Interviewer: What is the target, and which part of it does the binder face? Here are the two chains, residues counted sequentially along each.
Target: MSTQQPSQGAAEHRPPPHPHPVQYEIFVNGKPRKYHHEQISYEDVVRLAFPEGPFDILYTVAFANLHGHDGTLAPGQSTAVHNGMEFRVRKTNRS
Starting binder, a nanobody: QVQLVETGGGLVQAGGSLRLSCAASGRAFRFLTIAWFRQAPGTEREFVALIYSGGSTDYADSVKGRFVISRDNDKNMAYLQMNSLKSEDTAIYYCGASKYVGDVDLTAAENYHYWGQGTQVTVSS

Designer: The target is a multiubiquitin domain-containing protein from Burkholderiales, and the sequence may be just one domain of it. The site combines a strand, from about Arg33 to Ser41, with the helix after it, Tyr42 to Leu48. Loop residues such as Pro16, His36, His37 and Phe55 border it. It is rich in charge and histidine, with a few greasy patches. The structures and outcomes described here are all computational predictions from a structural model: likely, but not verified by experiment. For the starting nanobody, the model can't settle on how the two proteins dock, so its contacts are unknown.

Interviewer: Start with Asp103Tyr. Position 103 is in CDR3, and the swap trades a small acid for a large aromatic ring.

Designer: It is disfavored by the calculation, so Asp103 stays. Neither version docks reliably, so no contact explains the result. One inference is that losing a negative charge hurts near a target surface that carries several basic residues.

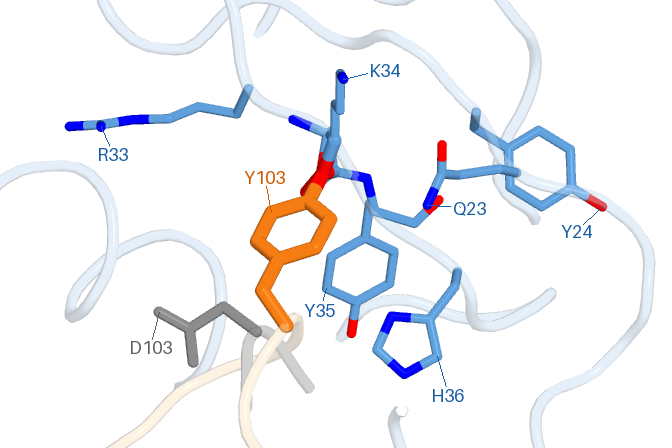
Asp103Tyr in close-up, with the old side chain gray, the new one orange and target residues, including Arg33, Tyr35 and His36, blue. Throughout, dashed lines are the polar contacts of just the one model drawn; a bond that most other predictions lack is treated as absent in the text.

Interviewer: Next, a double mutant: Tyr52Asn + Gly102Trp. The first swap shrinks an aromatic in CDR2 to a small polar side chain; the second puts a large ring on a CDR3 glycine.

Designer: Computed binding goes down, and the starting design remains the best design so far. The docking is again uncertain before and after. Losing one ring or adding the other could be to blame, and the pair can't say which.

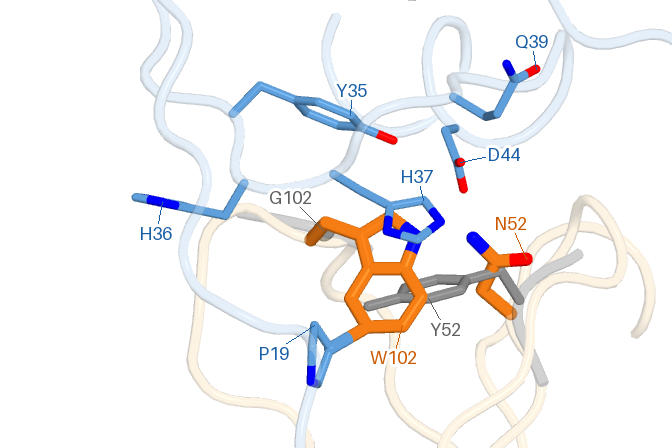
Tyr52Asn + Gly102Trp, drawn with target residues including Tyr35, His36, His37 and Asp44.

Interviewer: Then Arg27Asp + Phe31Ser, both in CDR1. One reverses a charge, the other replaces an aromatic ring with a small hydroxyl.

Designer: This mutant is less likely to bind, by the model, and neither swap is kept. There is no dependable pose to read contacts from. Both changes are drastic, so the blame can't be divided here.

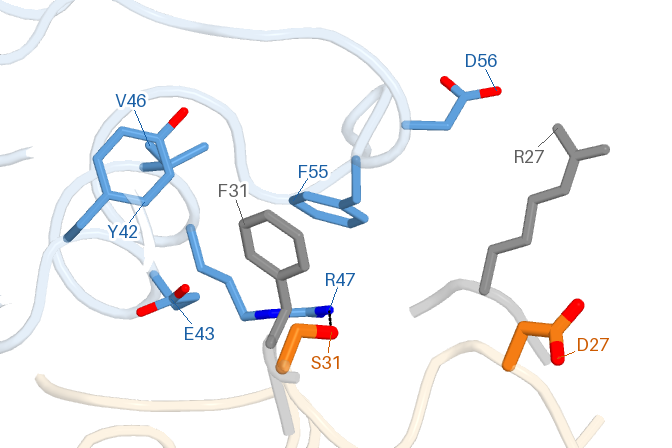
Arg27Asp + Phe31Ser, with target residues Glu43, Val46, Arg47 and Phe55 among those drawn.

Interviewer: What about Phe31Val alone? It keeps the position greasy but removes the ring.

Designer: Predicted affinity falls, and Phe31 stays. Contacts are still unresolved on both sides of the swap. Since valine is also hydrophobic, greasiness alone doesn't seem to be enough; the likelier loss is the size or flatness of the ring.

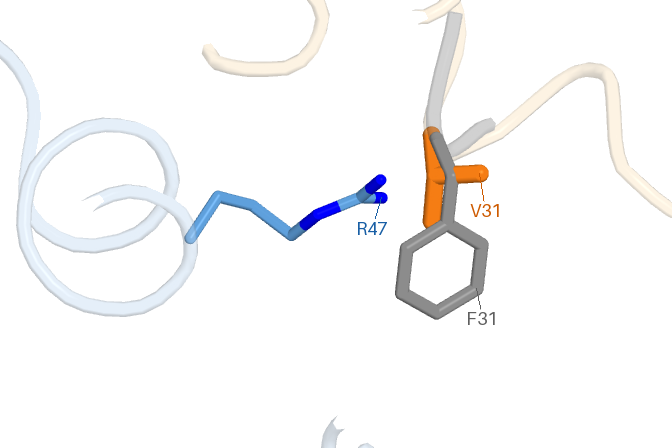
Phe31Val, shown beside Arg47 of the target.

Interviewer: Now Gly54Arg, in CDR2. A residue with no side chain gains a long, positively charged one.

Designer: The calculation disfavors it, and the glycine is retained. The model offers no firm contacts for either residue. Perhaps the extra bulk or charge is unwelcome, but this one swap can't separate the two.

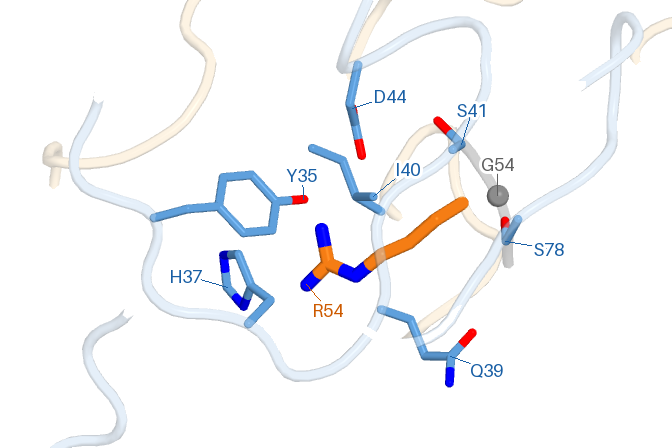
Gly54Arg, with target residues His37, Gln39, Ser41 and Asp44 among those drawn.

Interviewer: Another pair, Ser53Lys + Asp103Asn. CDR2 gains a positive charge while CDR3 loses a negative one, though asparagine is close to aspartate in size.

Designer: Predicted affinity decreases, and both original residues stay. The docking remains unclear. Asp103 has now been replaced by a ring and by a near look-alike without the charge, with a poorer result each time. That fits a role for the charge, though Ser53Lys may share the blame here.

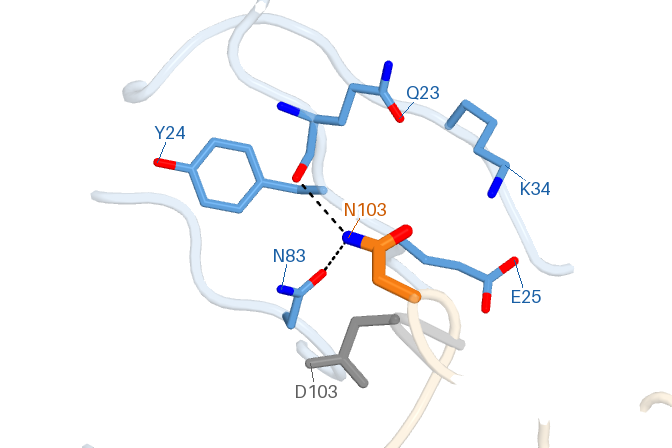
Asp103Asn from the double mutant, with target residues Tyr24, Glu25 and Lys34 among those drawn.

Interviewer: And Ala28Val + Ser53Asn? Both are modest: a slightly larger greasy residue in CDR1 and a slightly larger polar one in CDR2.

Designer: Even so, computed binding goes down, and neither is carried forward. No reliable contacts show why, and the pair doesn't reveal which swap matters.

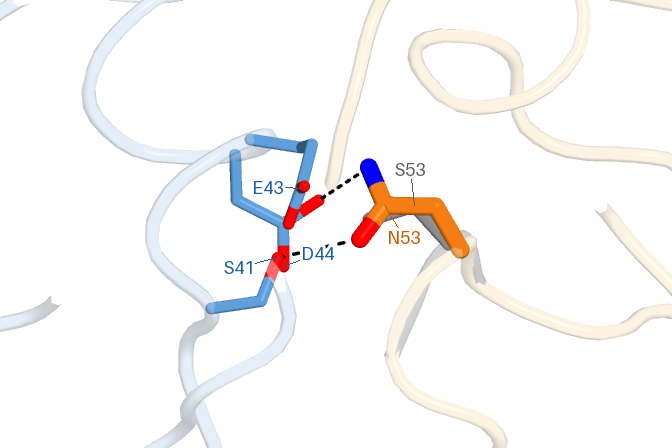
Ser53Asn from the double mutant, facing Ser41, Glu43 and Asp44 of the target.

Interviewer: Consider Asp105Tyr + Thr107Ser in CDR3, again made on the starting design. An acid becomes an aromatic, and a threonine becomes the smaller serine.

Designer: It is strongly favored by the calculation, and this double mutant becomes the best design so far. The model now places the binder on the target, with Tyr105 lying against His36. Ser107 makes no lasting contact. An aromatic ring plausibly suits a histidine better than an acid does, but the swaps come together, so the gain belongs to the pair.

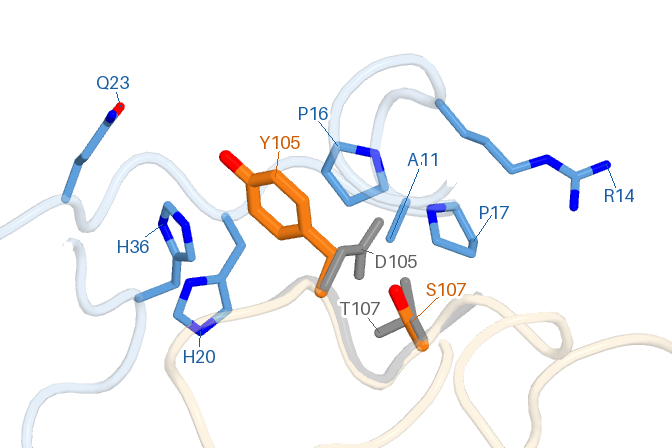
Asp105Tyr + Thr107Ser, with target residues Arg14, Pro16, Pro17 and His36 among those drawn.

Interviewer: With Tyr105 and Ser107 in place, take Ala108Glu. It puts a negative charge further along CDR3.

Designer: Predicted affinity rises, and Glu108 joins the best design so far. Yet neither the alanine nor the glutamate holds a steady contact with the target. The modelled contacts don't explain this gain.

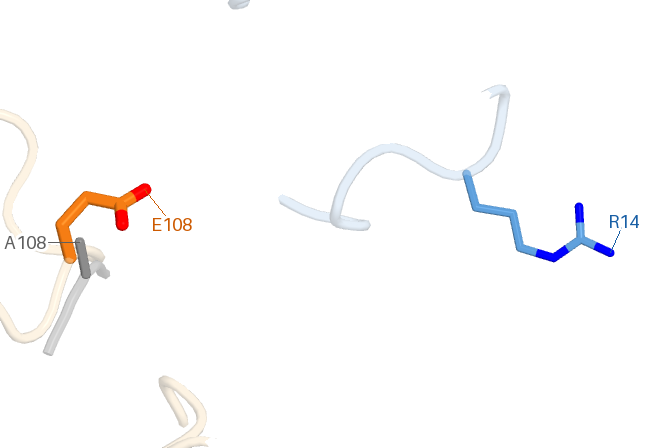
Ala108Glu, shown with Arg14 of the target.

Interviewer: Next is Ser56Asn in CDR2, one polar residue for a larger one.

Designer: Predicted affinity drops a long way, so Ser56 stays. In the best design so far, Ser56 hydrogen-bonds to His37 of the target. With asparagine, the model loses its grip on the whole arrangement. Asparagine can hydrogen-bond too, so polarity isn't the obvious problem; its extra size may be.

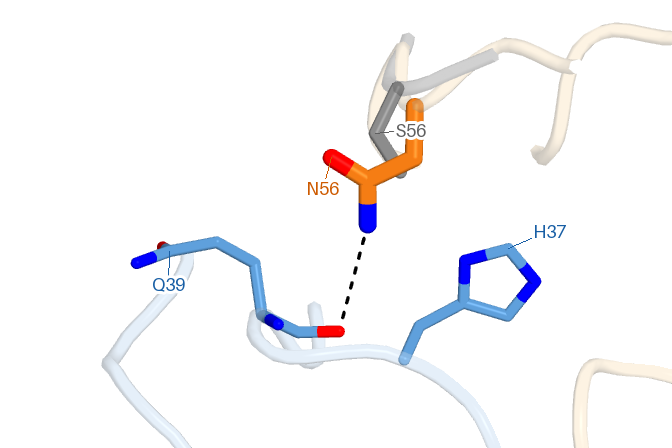
Ser56Asn, beside His37 and Gln39 of the target.

Interviewer: Lys99Asp, in CDR3, turns a long basic side chain into a short acidic one. What does that do near this target?

Designer: The mutant is less likely to bind, by the model, and Lys99 is kept. Lys99 rests against the target's Arg47, a surprising neighbor given that both are positive. Asp99 forms a salt bridge with that arginine, which looks like an improvement on paper. But elsewhere the backbone of Gly102 loses its hydrogen bond to Tyr35. The new charge pair seemingly doesn't make up for what is lost.

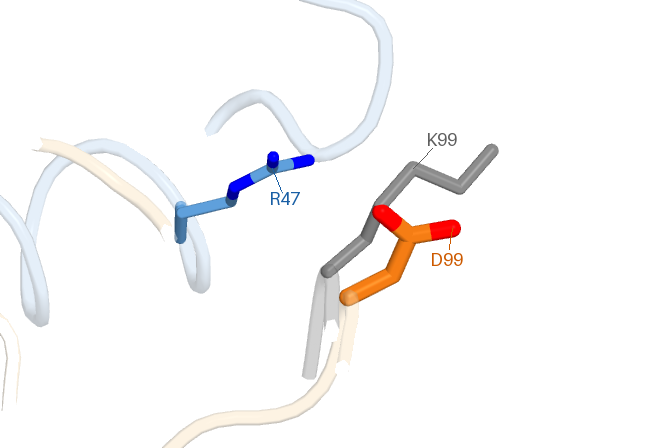
Lys99Asp, shown against Arg47 of the target.

Interviewer: Then Asp103Ala + Val104Gly, which cuts two neighboring CDR3 side chains back to almost nothing.

Designer: Computed binding goes down sharply, and both originals stay. Before the change, Asp103 forms a salt bridge with Arg33 of the target and also lies against Leu48, while Val104 only grazes His36. Afterwards no trustworthy pose is left. Alanine can't carry the charge that pairs with Arg33, which is a reasonable suspect, though the valine changes at the same time.

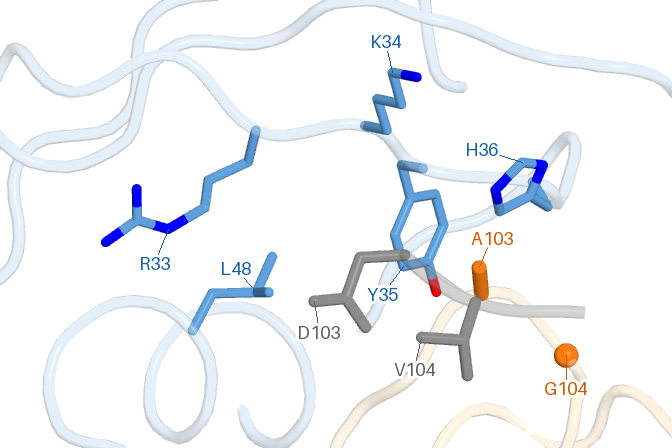
Asp103Ala + Val104Gly, with target residues Arg33, His36 and Leu48 among those drawn.

Interviewer: How about Tyr52Asp + Lys99Ser? CDR2 trades an aromatic for an acid, and CDR3 trades a long basic chain for a short hydroxyl.

Designer: The calculation disfavors it heavily, and neither swap is adopted. In the best design so far, Tyr52 rests against His37 and Lys99 against Arg47. Neither replacement has a dependable contact. Both new side chains are smaller, so lost contact surface is a fair guess, but the pair hides each one's share.

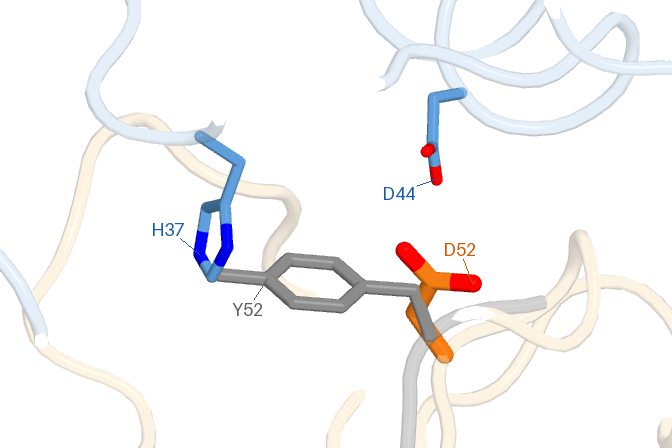
Tyr52Asp from the double mutant, near His37 and Asp44 of the target.

Interviewer: Now Ala28Val + Gly102Tyr, a little more bulk in CDR1 and a great deal more in CDR3.

Designer: By the model, this mutant is far less likely to bind, and the best design so far is unchanged. There, Ala28 touches Phe55, and the backbone of Gly102 hydrogen-bonds to Tyr35 and to the backbone of His36. All of that becomes unreadable in the mutant. A large side chain at 102 may crowd out those backbone bonds, but Ala28Val could contribute.

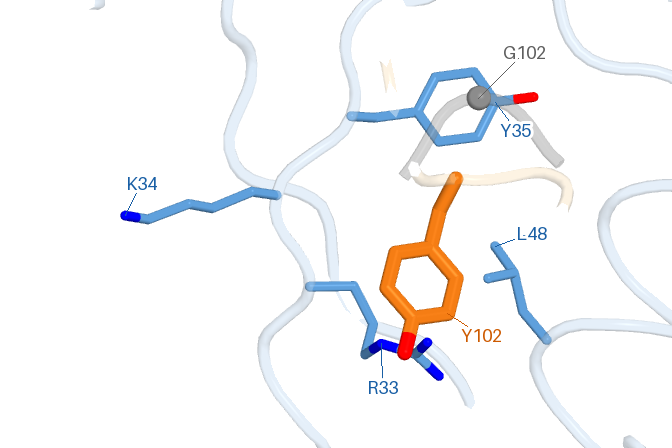
Gly102Tyr from the double mutant, with target residues Arg33, Lys34, Tyr35 and Leu48.

Interviewer: Ala28Ile + Gly102Ser touches the same two positions, but puts a much smaller side chain at 102.

Designer: Predicted affinity again falls steeply, and both original residues remain. The same contacts are at stake: Ala28 with Phe55, and the Gly102 backbone with Tyr35 and His36. None can be placed with confidence after the swaps. Even serine might be too much at 102, or isoleucine too much at 28; this pair leaves both open.

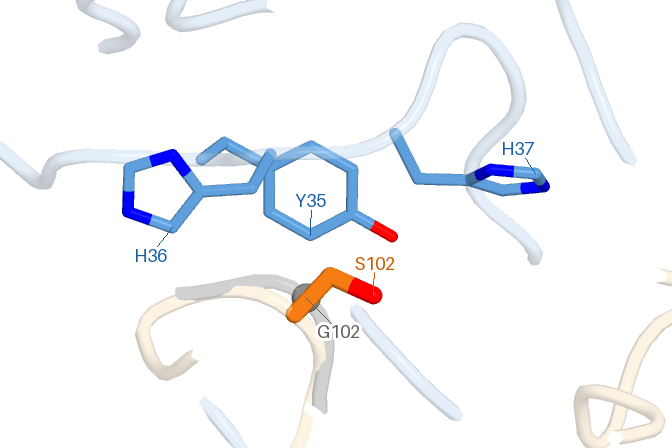
Gly102Ser from the double mutant, with Tyr35, His36 and His37 of the target.

Interviewer: Gly102Val changes that glycine and nothing else. What happens?

Designer: Computed binding goes down by a large margin, and Gly102 stays. With Ala28 untouched, a change at 102 is enough by itself to undo the modelled docking. The likely reason is that glycine, having no side chain, lets the backbone come close to Tyr35 and His36, and valine's bulk interferes.

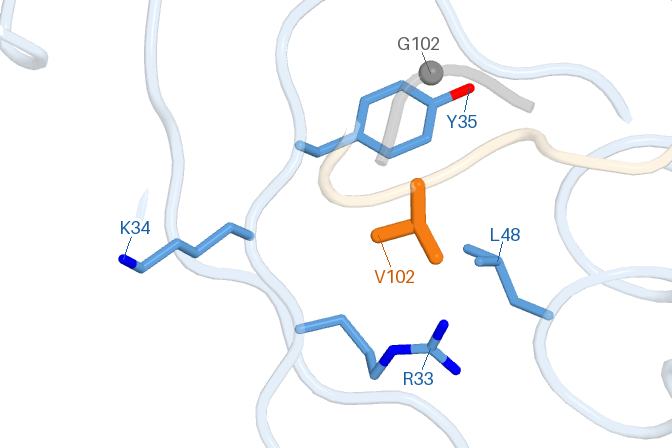
Gly102Val, with target residues Arg33, Lys34, Tyr35 and Leu48.

Interviewer: Back to CDR2 with Ser53Met, a small polar residue for a long, greasy one.

Designer: Predicted affinity increases, and Met53 is carried forward. Ser53 hydrogen-bonds to Ser41 and Asp44 of the target and sits against Glu43. Met53 gives up those hydrogen bonds and lies along Glu43 and Arg47 instead, and the binder shifts in the model. Broader contact from a longer side chain may outweigh the lost bonds, though the shift blurs any simple accounting.

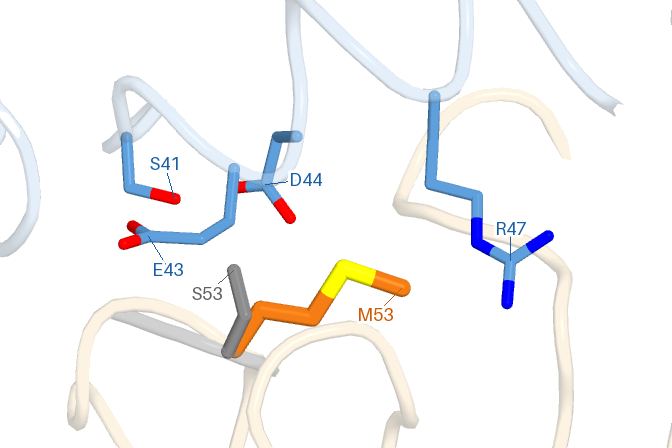
Ser53Met, with Ser41, Glu43, Asp44 and Arg47 of the target.

Interviewer: Which design stands at the end?

Designer: The one carrying Ser53Met + Asp105Tyr + Thr107Ser + Ala108Glu. It is strongly favored over the start by the calculation, with moderate confidence in its modelled interface.
Final binder: QVQLVETGGGLVQAGGSLRLSCAASGRAFRFLTIAWFRQAPGTEREFVALIYMGGSTDYADSVKGRFVISRDNDKNMAYLQMNSLKSEDTAIYYCGASKYVGDVYLSEAENYHYWGQGTQVTVSS

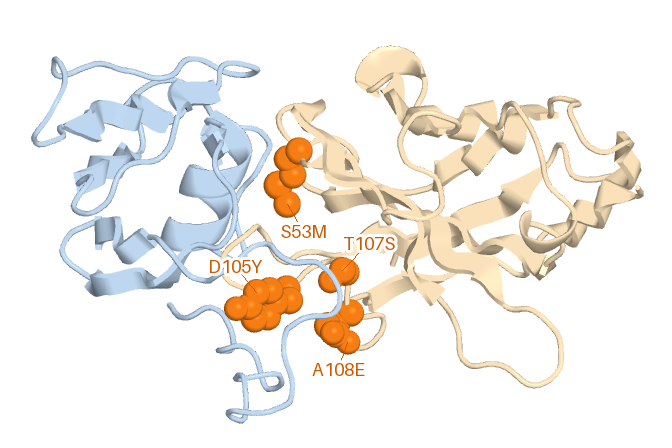
The whole modelled complex, target pale blue and binder pale orange, with the side chains that differ from the start as orange spheres.

Interviewer: So what does this target want from a binder?

Designer: The predictions favor a CDR3 that runs along the strand. Position 102 should be glycine: valine alone is heavily disfavored, and tryptophan, tyrosine and serine do poorly in pairs. Position 103 calls for an acid to meet Arg33; every replacement tried there lowers predicted affinity, though some had company. Tyrosine at 105 suits His36 and Pro16, with the caveat that it arrives alongside Ser107. Lysine at 99 is preferred to aspartate, despite the salt bridge aspartate gains.

Interviewer: And the other loops?

Designer: Phe31 reaches Glu43, Val46, Arg47 and Phe55 in the final model, and the predictions favor keeping its aromatic ring, since valine alone is worse. At 53, a long, greasy methionine is favored over serine. Lysine and asparagine there come out worse, but only in pairs and before the docking is clear. Position 56 wants a small hydroxyl for His37, not asparagine. An aromatic at 52 also meets His37, though its replacements are tested only in pairs.

Interviewer: What should a designer avoid?

Designer: The predictions advise against adding bulk at Gly102, removing the charge at Asp103, and putting arginine at Gly54. Enlarging Ala28, which sits by Phe55, is a suspect but never tested alone. Glu108 is worth keeping on the predictions, even though its contacts don't say why. And a new salt bridge isn't automatically a gain: Lys99Asp makes one, and its computed binding still goes down.